# A minibinder against Legionellales peptidoglycan-associated lipoprotein

The starting design was a 64-residue minibinder, with a β-sheet and a helix, set against peptidoglycan-associated lipoprotein from Legionellales. All structures and binding changes here came from a computational model, and none was measured.

Target sequence: MKAGSFYKLGLLVASAVLVAACSKTPGSADGGAAVGDGDATAQGLGQMTHFAGQEPGESYTTQAPHNQLYLFAYDDSTLASKYLPSVNAQAEYLKTHPGARVMIAGHTDERGSREYNVALGERRADTVAEILRMAGVSRQQIRVVSYGKERPANYGHDEASHAQNRRVEFIYEATR

Starting binder sequence: PKEEEIKIGDVTIYMFEFDDGVVVLVVSDDEGNIVAIIDAKNLEEARRIIKAIAEAVRAAEASQ

A model of the two together, with the target as the first chain:
Amino acid sequence: MKAGSFYKLGLLVASAVLVAACSKTPGSADGGAAVGDGDATAQGLGQMTHFAGQEPGESYTTQAPHNQLYLFAYDDSTLASKYLPSVNAQAEYLKTHPGARVMIAGHTDERGSREYNVALGERRADTVAEILRMAGVSRQQIRVVSYGKERPANYGHDEASHAQNRRVEFIYEATR
Amino acid sequence: PKEEEIKIGDVTIYMFEFDDGVVVLVVSDDEGNIVAIIDAKNLEEARRIIKAIAEAVRAAEASQ
Repeated sequence: MKAGSFYKLGLLVASAVLVAACSKTPGSADGGAAVGDGDATAQGLGQMTHFAGQEPGESYTTQAPHNQLYLFAYDDSTLASKYLPSVNAQAEYLKTHPGARVMIAGHTDERGSREYNVALGERRADTVAEILRMAGVSRQQIRVVSYGKERPANYGHDEASHAQNRRVEFIYEATR
Repeated sequence: PKEEEIKIGDVTIYMFEFDDGVVVLVVSDDEGNIVAIIDAKNLEEARRIIKAIAEAVRAAEASQ
């Protein structure tokens, strides 16, 4: 049976991943090059609720469950230590609420190839996801997506715009 | 990060090894579309995945 270009390529990649990573067990793959469900709300973080103790203009908080935005330096996938209390607060919520789900979306600025930026975005998101997993959050509660440079928060070309694009969006898809 | 490009039939695999040893494989079709992003914990696992992809491509070609 011949399905067509999409089926043929998808079958090959899916089969190779299952054999190499999970030996015959169908994984819930992240959909490959699917850039995730990335909706405008997820990219823009939606409306941020002000919480007691939150600094004005900050994109992150130690209150959970709350969407977060973590910024990264150029060509870097290391999470700044100032974000750790925020990630840990979300981890504590996720551990005590097994029905809660998060999407962790990695992004880059426009510089570099599409392929490199997809890989860098993946690494940025993985950095945050690993902290959650090390804290004890279930893998089933975490969805990692990389958009590379394809979903800018700011379409400018200056450093201020690039700095806003080098980011991870931490988004609750379910809070309970 | 160290970068390598591997062509297998109509598929191109871009391999990026990061400083902590983690590898990300980005798989593109012959139209340049990214069709898969695969995390490997190290280079050994990444090469095993690449070998499995290559074998799957050969098997599909042989069954035509």

The binder's sheet lay across the target helix running from Arg114 to Asp126. Binder residues Phe16, Phe18, Val24 and Val26 surrounded the target's Ala119, and binder Asp20 formed a salt bridge with its Arg123. The binder's helix rested against the target's N-terminal helix at Leu12, Ala16 and Ala20. A script chose the mutations, always applying them to the best design so far.

## The sheet and its neighbouring loops

Once Asp29Gly was made, the predicted interaction with the target was severely undermined. Binder Asp29 had touched the target's Leu9, whereas glycine made no steady contact. The binder shifted, and its Val22 and Val24 lost contact with the target's Arg123. Glycine's flexibility may have loosened a loop that positioned the sheet.

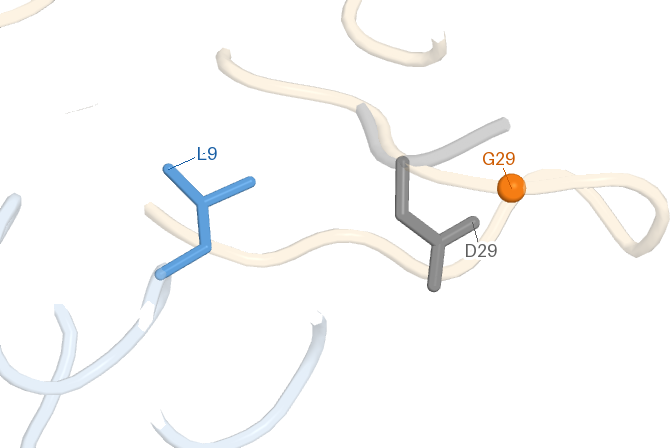
Asp29Gly beside target Leu9, with the old side chain gray, the new one orange and target residues blue. Here and below, any dashes link polar atoms that lie close in one sampled model; the text goes by what most predictions agree on, which may be fewer bonds.

Due to Val22Tyr, the modelled interaction was reinforced, and this variant became the best design so far. Valine on strand 3 had reached only the target's Arg123. Tyrosine kept that contact and also lay against and hydrogen-bonded to the target's Asp126. That extra reach probably outweighed binder Val24's loss of contact with Arg123.

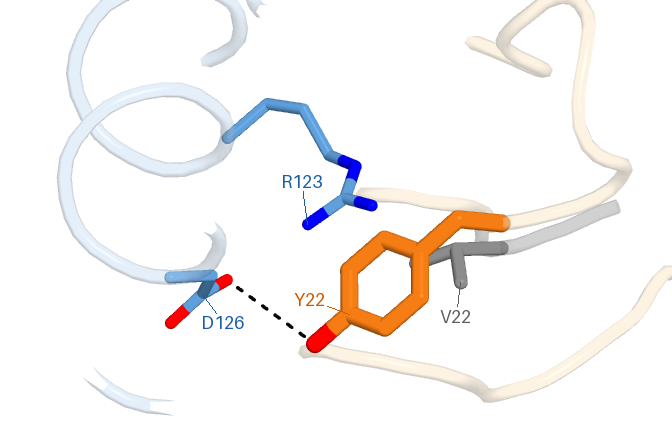
Val22Tyr with target Arg123 and Asp126.

After Asp39Ser, the binder was expected to bind about as before, so Asp39 stayed. This strand 4 aspartate had formed a salt bridge with the target's Lys24 while sitting near its like-charged Glu122 and Asp126. Serine hydrogen-bonded to those acids in a shifted pose, so relief from repulsion may have offset the lost bridge.

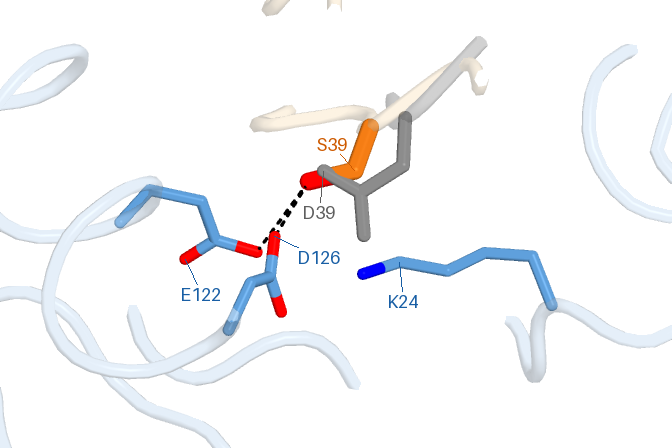
Asp39Ser with target Lys24, Glu122 and Asp126.

According to the prediction, Phe16Tyr/Val26Tyr/Ile34Tyr/Ala59Gly made the binder far worse at holding the target. Binder positions 16, 26 and 34 had all touched the target's Glu115, and the variant had no reliable placement. The tyrosines may have crowded this patch, but no mutation could be singled out.

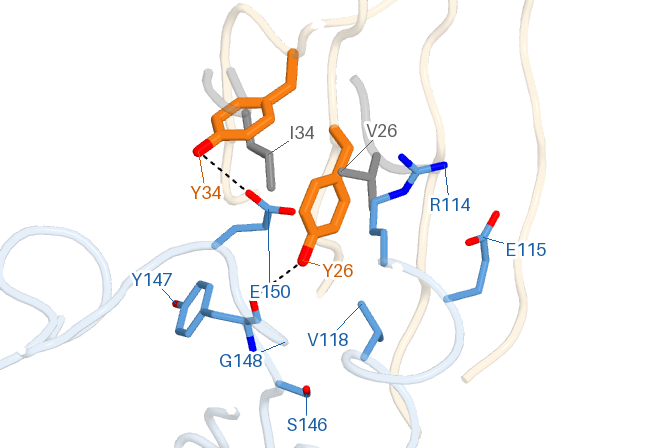
Val26Tyr and Ile34Tyr near target Arg114, Glu115 and Val118.

Following Tyr14Arg/Phe18His/Asp39Lys/Ala52Lys, the binder was predicted to bind much more weakly, again without a trustworthy pose. Binder Tyr14 had rested on the target's Glu115, and Phe18 on its Leu120 and Arg123. Positive charges might seem suited to the target's acids, but this set also gave up aromatic packing and the salt bridge to target Lys24.

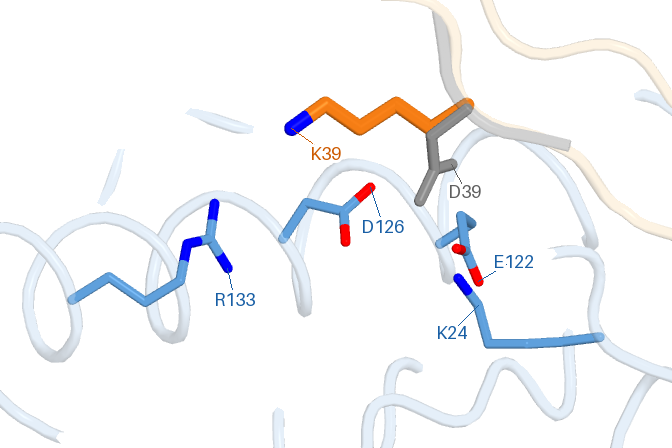
Asp39Lys laid onto the earlier pose, near target Lys24, Glu122 and Asp126.

Seemingly, the Ala36Tyr variant's predicted affinity was lower than that of the best design so far. Alanine on strand 4 had grazed the target's Ser23 and Lys24, and tyrosine only brushed its Leu12, Val13 and Lys24. The ring apparently added bulk without finding a snug site.

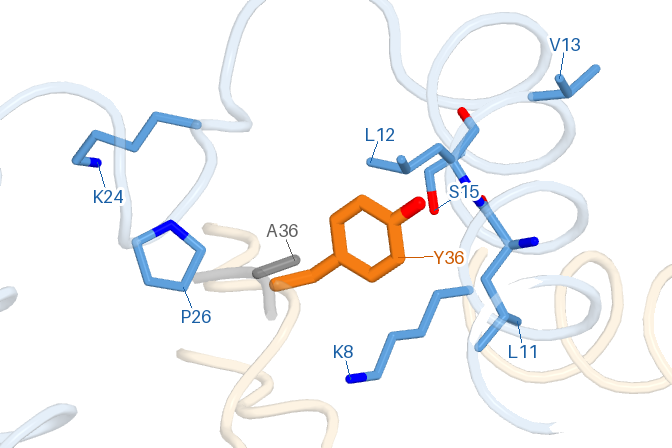
Ala36Tyr near target Leu12, Val13 and Lys24.

## Contacts along the Arg114–Asp126 helix

Once Tyr22Trp/Asn33Gly/Ile34Leu/Ile38Glu was made, the computed interaction was weakened. Binder Trp22 kept the tyrosine's contacts and added the target's Glu130. However, binder Leu34 merely grazed the target's Arg114, where isoleucine had covered Pro26, Arg114, Glu115 and Val118. Binder Asp39 also lost its salt bridge. These losses plausibly outweighed the gain.

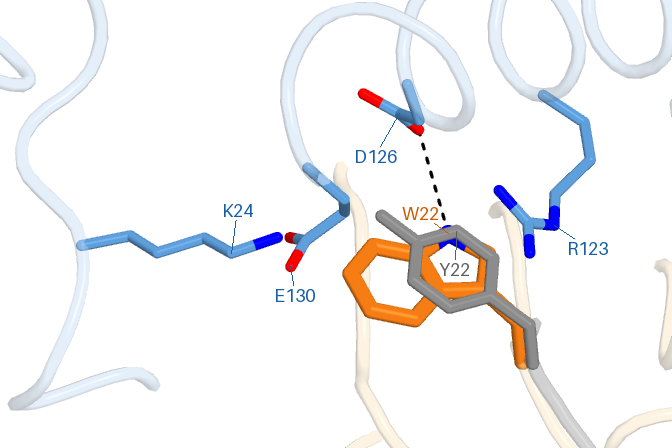
Tyr22Trp with target Arg123, Asp126 and Glu130.

Due to Val24Leu, the predicted interaction was badly undermined. Leucine kept the valine's contacts with the target's Ala119 and Glu122 and added Arg123. Around it, though, binder Phe18 came off the target's Leu120, Tyr22 lost its packing against Asp126, and Asp39 left Glu122. Leucine's branched shape may have disturbed the fit of its neighbours.

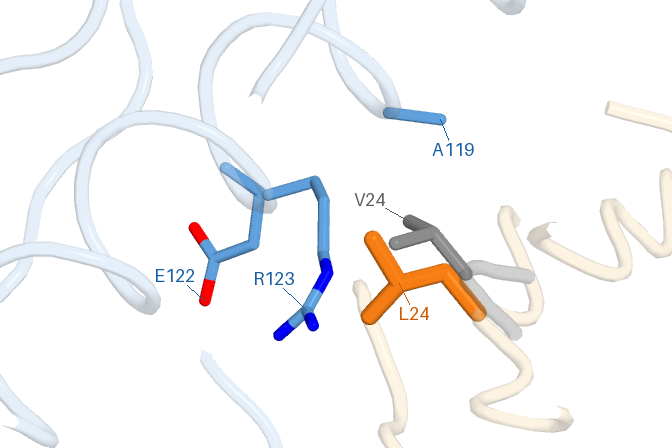
Val24Leu with target Ala119, Glu122 and Arg123.

After Ile34Pro, the binder likely bound as before in the model, and Ile34 was retained. Proline held the target's Arg114, Glu115 and Val118 but lost Pro26. Binder Ser28 and Asn33 gained hydrogen bonds to the target's Glu115 and Arg114 respectively, while Tyr22 lost packing against its Asp126. Gains and losses appeared to cancel.

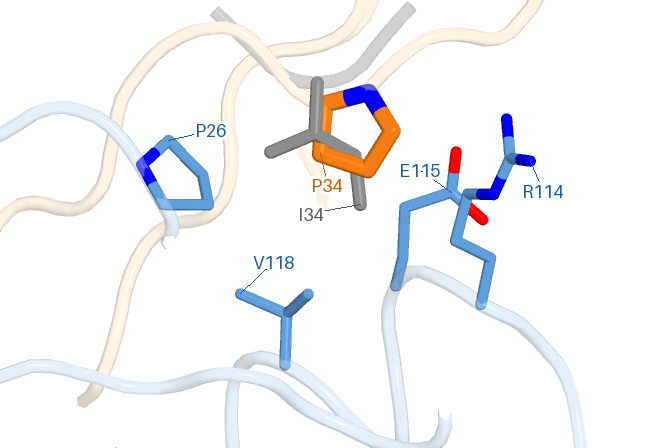
Ile34Pro with target Pro26, Arg114, Glu115 and Val118.

According to the prediction, Tyr14Phe/Val35Ile/Ile37Arg/Ala59Val made the binder worse at holding the target. Binder Phe14 still touched the target's Glu115, and Arg37 gained a salt bridge with its Glu122. Position 37, however, lost its backbone hydrogen bond to the target's Lys24 and its contact with Pro26, which may have mattered more than the new charge pair.

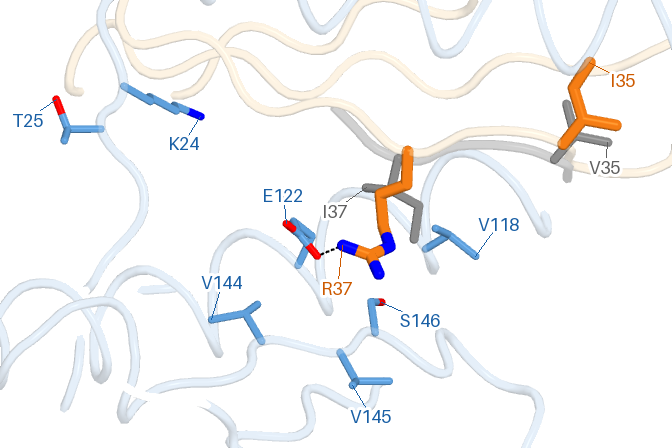
Ile37Arg and Val35Ile near target Lys24, Thr25, Val118 and Glu122.

Following Phe18Trp/Val24Tyr/Ile53Val/Ala59Tyr, the binder was predicted to bind more strongly, and all four mutations were carried forward. Binder Trp18 added the target's Tyr116 and Ala119 to the phenylalanine's contacts with Leu120 and Arg123. Binder Tyr24 left the target's Ala119, lay along Glu122 and Arg123, and took over the hydrogen bond to Asp126 from Tyr22, which lost its contacts. Binder Val53 still just grazed the target, and Tyr59 made no steady contact. The new rings at 18 and 24 were the likeliest contributors, though neither was tested alone.

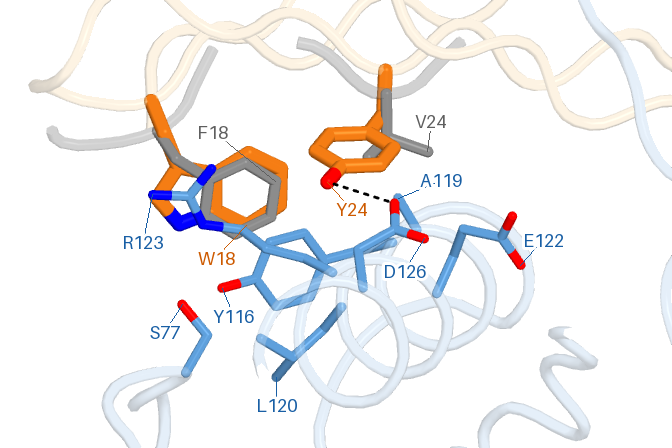
Phe18Trp and Val24Tyr with target Tyr116, Ala119, Leu120, Glu122, Arg123 and Asp126.

Seemingly, the Trp18Arg variant's computed affinity was far lower than that of the new best design, and no dependable pose emerged. Tryptophan had covered a largely nonpolar patch of the target. Arginine would remove that broad ring and put a positive charge beside the target's Arg123, a likely mismatch on both counts.

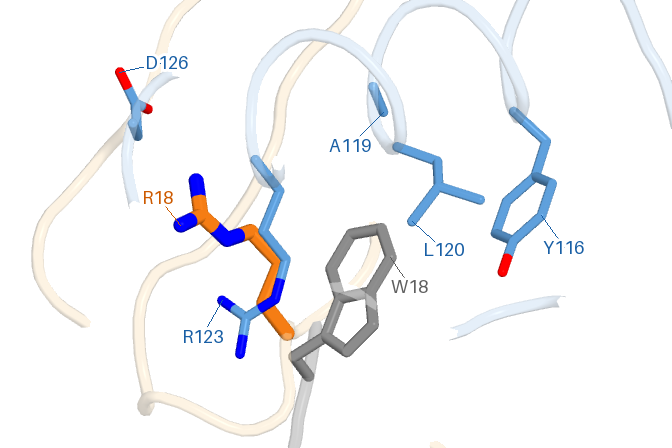
Trp18Arg laid onto the earlier pose, near target Tyr116, Ala119, Leu120 and Arg123.

Once Trp18Gln/Ile34Asp/Val35Ser/Ile38Trp was made, the modelled interaction was greatly weakened, and the binder could not be placed with confidence. Polar groups replaced the binder's nonpolar contacts at 18 and 34, and Asp34 would have sat near the target's acidic Glu115. Either could have contributed, as could the bulk of binder Trp38.

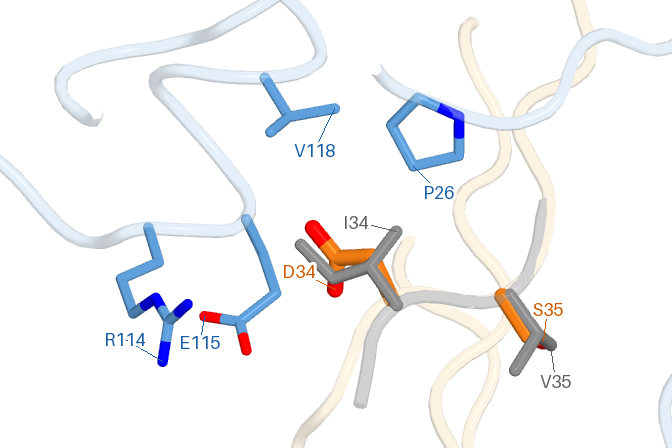
Ile34Asp and Val35Ser laid onto the earlier pose, near target Pro26, Arg114, Glu115 and Val118.

## Where the binder meets the target's N-terminal region

Due to Phe16Tyr/Asn33Ile/Ala36Gly/Ile37Thr, the predicted interaction was undermined. Binder Tyr16 added a hydrogen bond to the backbone of the target's Tyr116, and Thr37 made one to its Glu122. But Thr37 lacked isoleucine's backbone bond to the target's Lys24 and its packing against Val118, and binder Ile38 and Ile49 lost the target's Ser23 and Ala21 respectively. The new bonds apparently did not compensate.

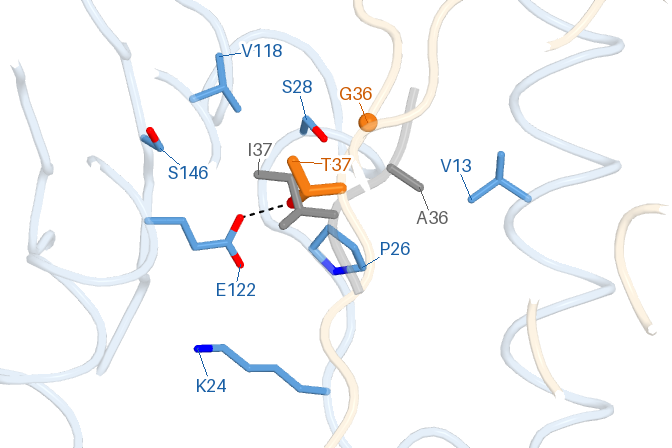
Ile37Thr and Ala36Gly near target Lys24, Pro26, Val118 and Glu122.

After Tyr24Asp/Ile34Phe/Ala56Phe/Ala60Thr, the binder was expected to bind much more loosely. Binder Asp24 lost the hydrogen bond to the target's Asp126 and put a negative charge near its Glu122. Binder Phe34 lost the target's Pro26, and helix positions 56 and 60 both came off its Leu12 as the pose shifted. With several patches disturbed, the cause could not be isolated.

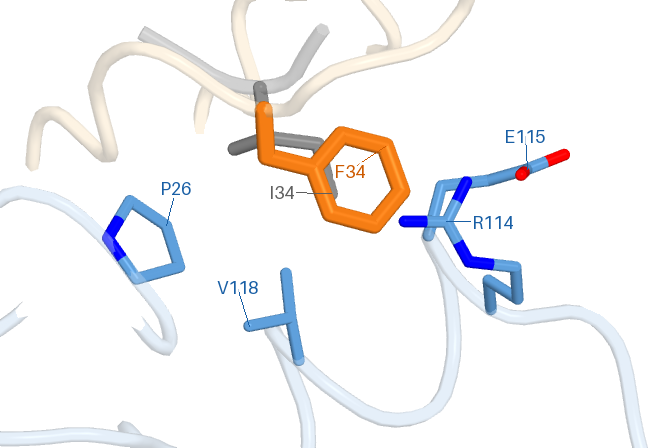
Ile34Phe with target Pro26, Arg114, Glu115 and Val118.

According to the prediction, Val27Leu made the binder no better or worse at holding the target, and it was not kept. Both side chains only skimmed the target's Val13. The pose moved, and binder Ile37 lost its backbone bond to the target's Lys24, among other contacts. Why those losses cost so little was unclear.

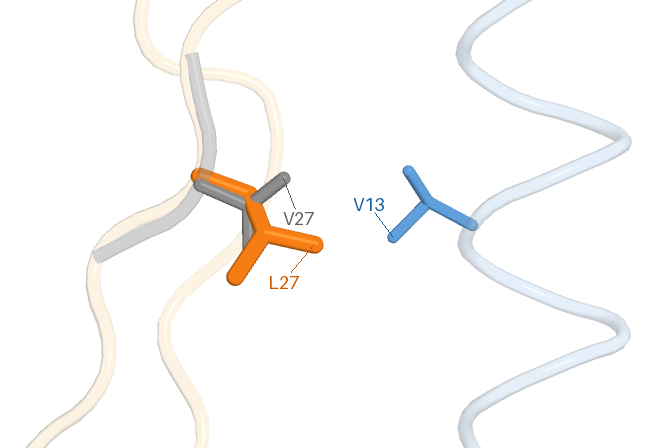
Val27Leu beside target Val13.

Following Ile38Gln, the binder's predicted binding was about as strong as before, and Ile38 remained. Glutamine kept the target's Val17 and exchanged Ser23 for Ala21. Binder Ile37 again lost its backbone bond, suggesting that this bond was dispensable and did not by itself explain the earlier results involving position 37.

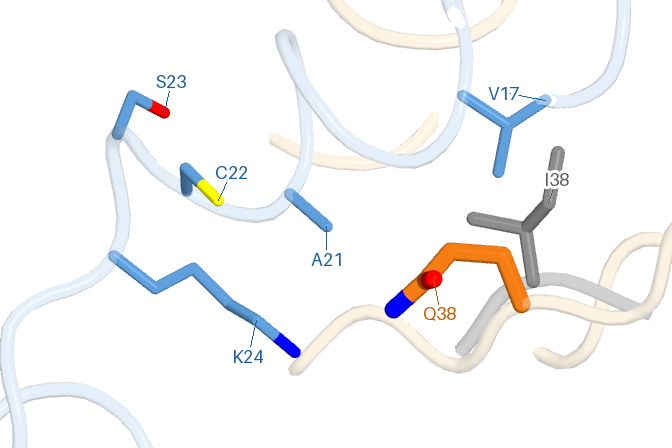
Ile38Gln with target Val17, Ala21 and Ser23.

Seemingly, the Val35Ile variant's modelled affinity was about the same as that of the best design so far, so Val35 stayed. Valine had brushed the target's Thr25 and Pro26, and isoleucine brushed its Phe6 instead. Such light contacts probably contributed little.

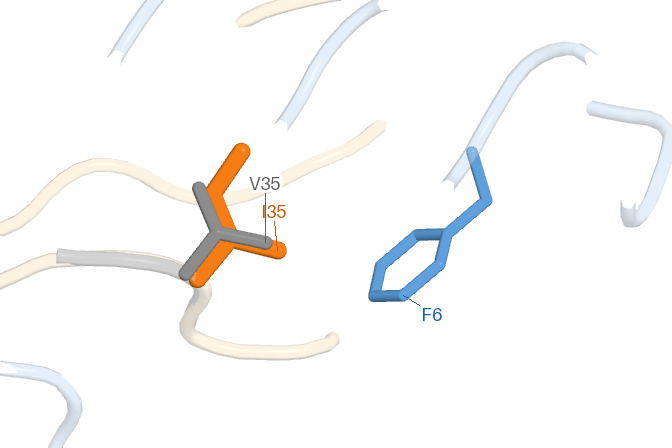
Val35Ile beside target Phe6.

Once Gln64Met was made, the predicted interaction was essentially preserved, and the mutation was not adopted. The binder's terminal glutamine had made no steady contact, while methionine reached the target's Ser5. A contact at a flexible chain end may have been too loose to help.

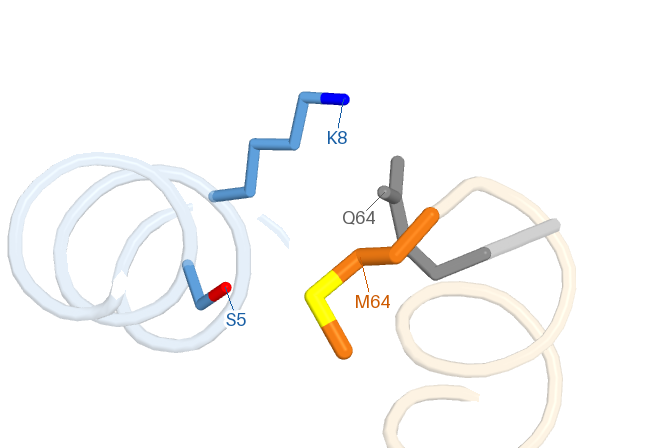
Gln64Met near target Ser5 and Lys8.

## What the target wants from a binder

The best design overall carried Phe18Trp/Val22Tyr/Val24Tyr/Ile53Val/Ala59Tyr. It was predicted to bind far better than the starting design, with a confidently modelled interface.

Final binder sequence: PKEEEIKIGDVTIYMFEWDDGYVYLVVSDDEGNIVAIIDAKNLEEARRIIKAVAEAVRYAEASQ

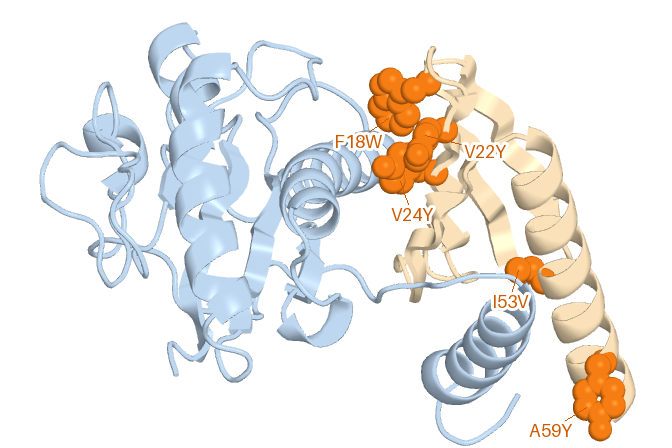
The final complex, with the target pale blue, the binder pale orange and side chains that differ from the start as orange spheres.

The predictions favored a nonpolar, aromatic sheet face over the target's Arg114–Asp126 helix. Binder position 18 suited a large ring spanning the target's Tyr116, Ala119, Leu120 and Arg123, flanked by binder Phe16 and the Asp20 salt bridge. The models also favored a tyrosine hydrogen-bonding to the target's Asp126, first from binder position 22 and later from 24. Compact nonpolar side chains suited binder positions 26, 34 and 37 near the target's Glu115, Val118 and Ala119, with proline tolerated at 34. Binder alanines at 56 and 60 met the target's Leu12, while the changes tried singly at 27, 35, 38, 39 and 64 made little difference.

As single changes, the predictions disfavored arginine at binder position 18, leucine at 24, glycine at 29 and tyrosine at 36. Combinations that put polar side chains at 18, 34 or 37, or an acid at 24, also fared poorly, though blame there was less certain. An added hydrogen bond or salt bridge tended not to improve predicted binding when the surrounding packing was lost.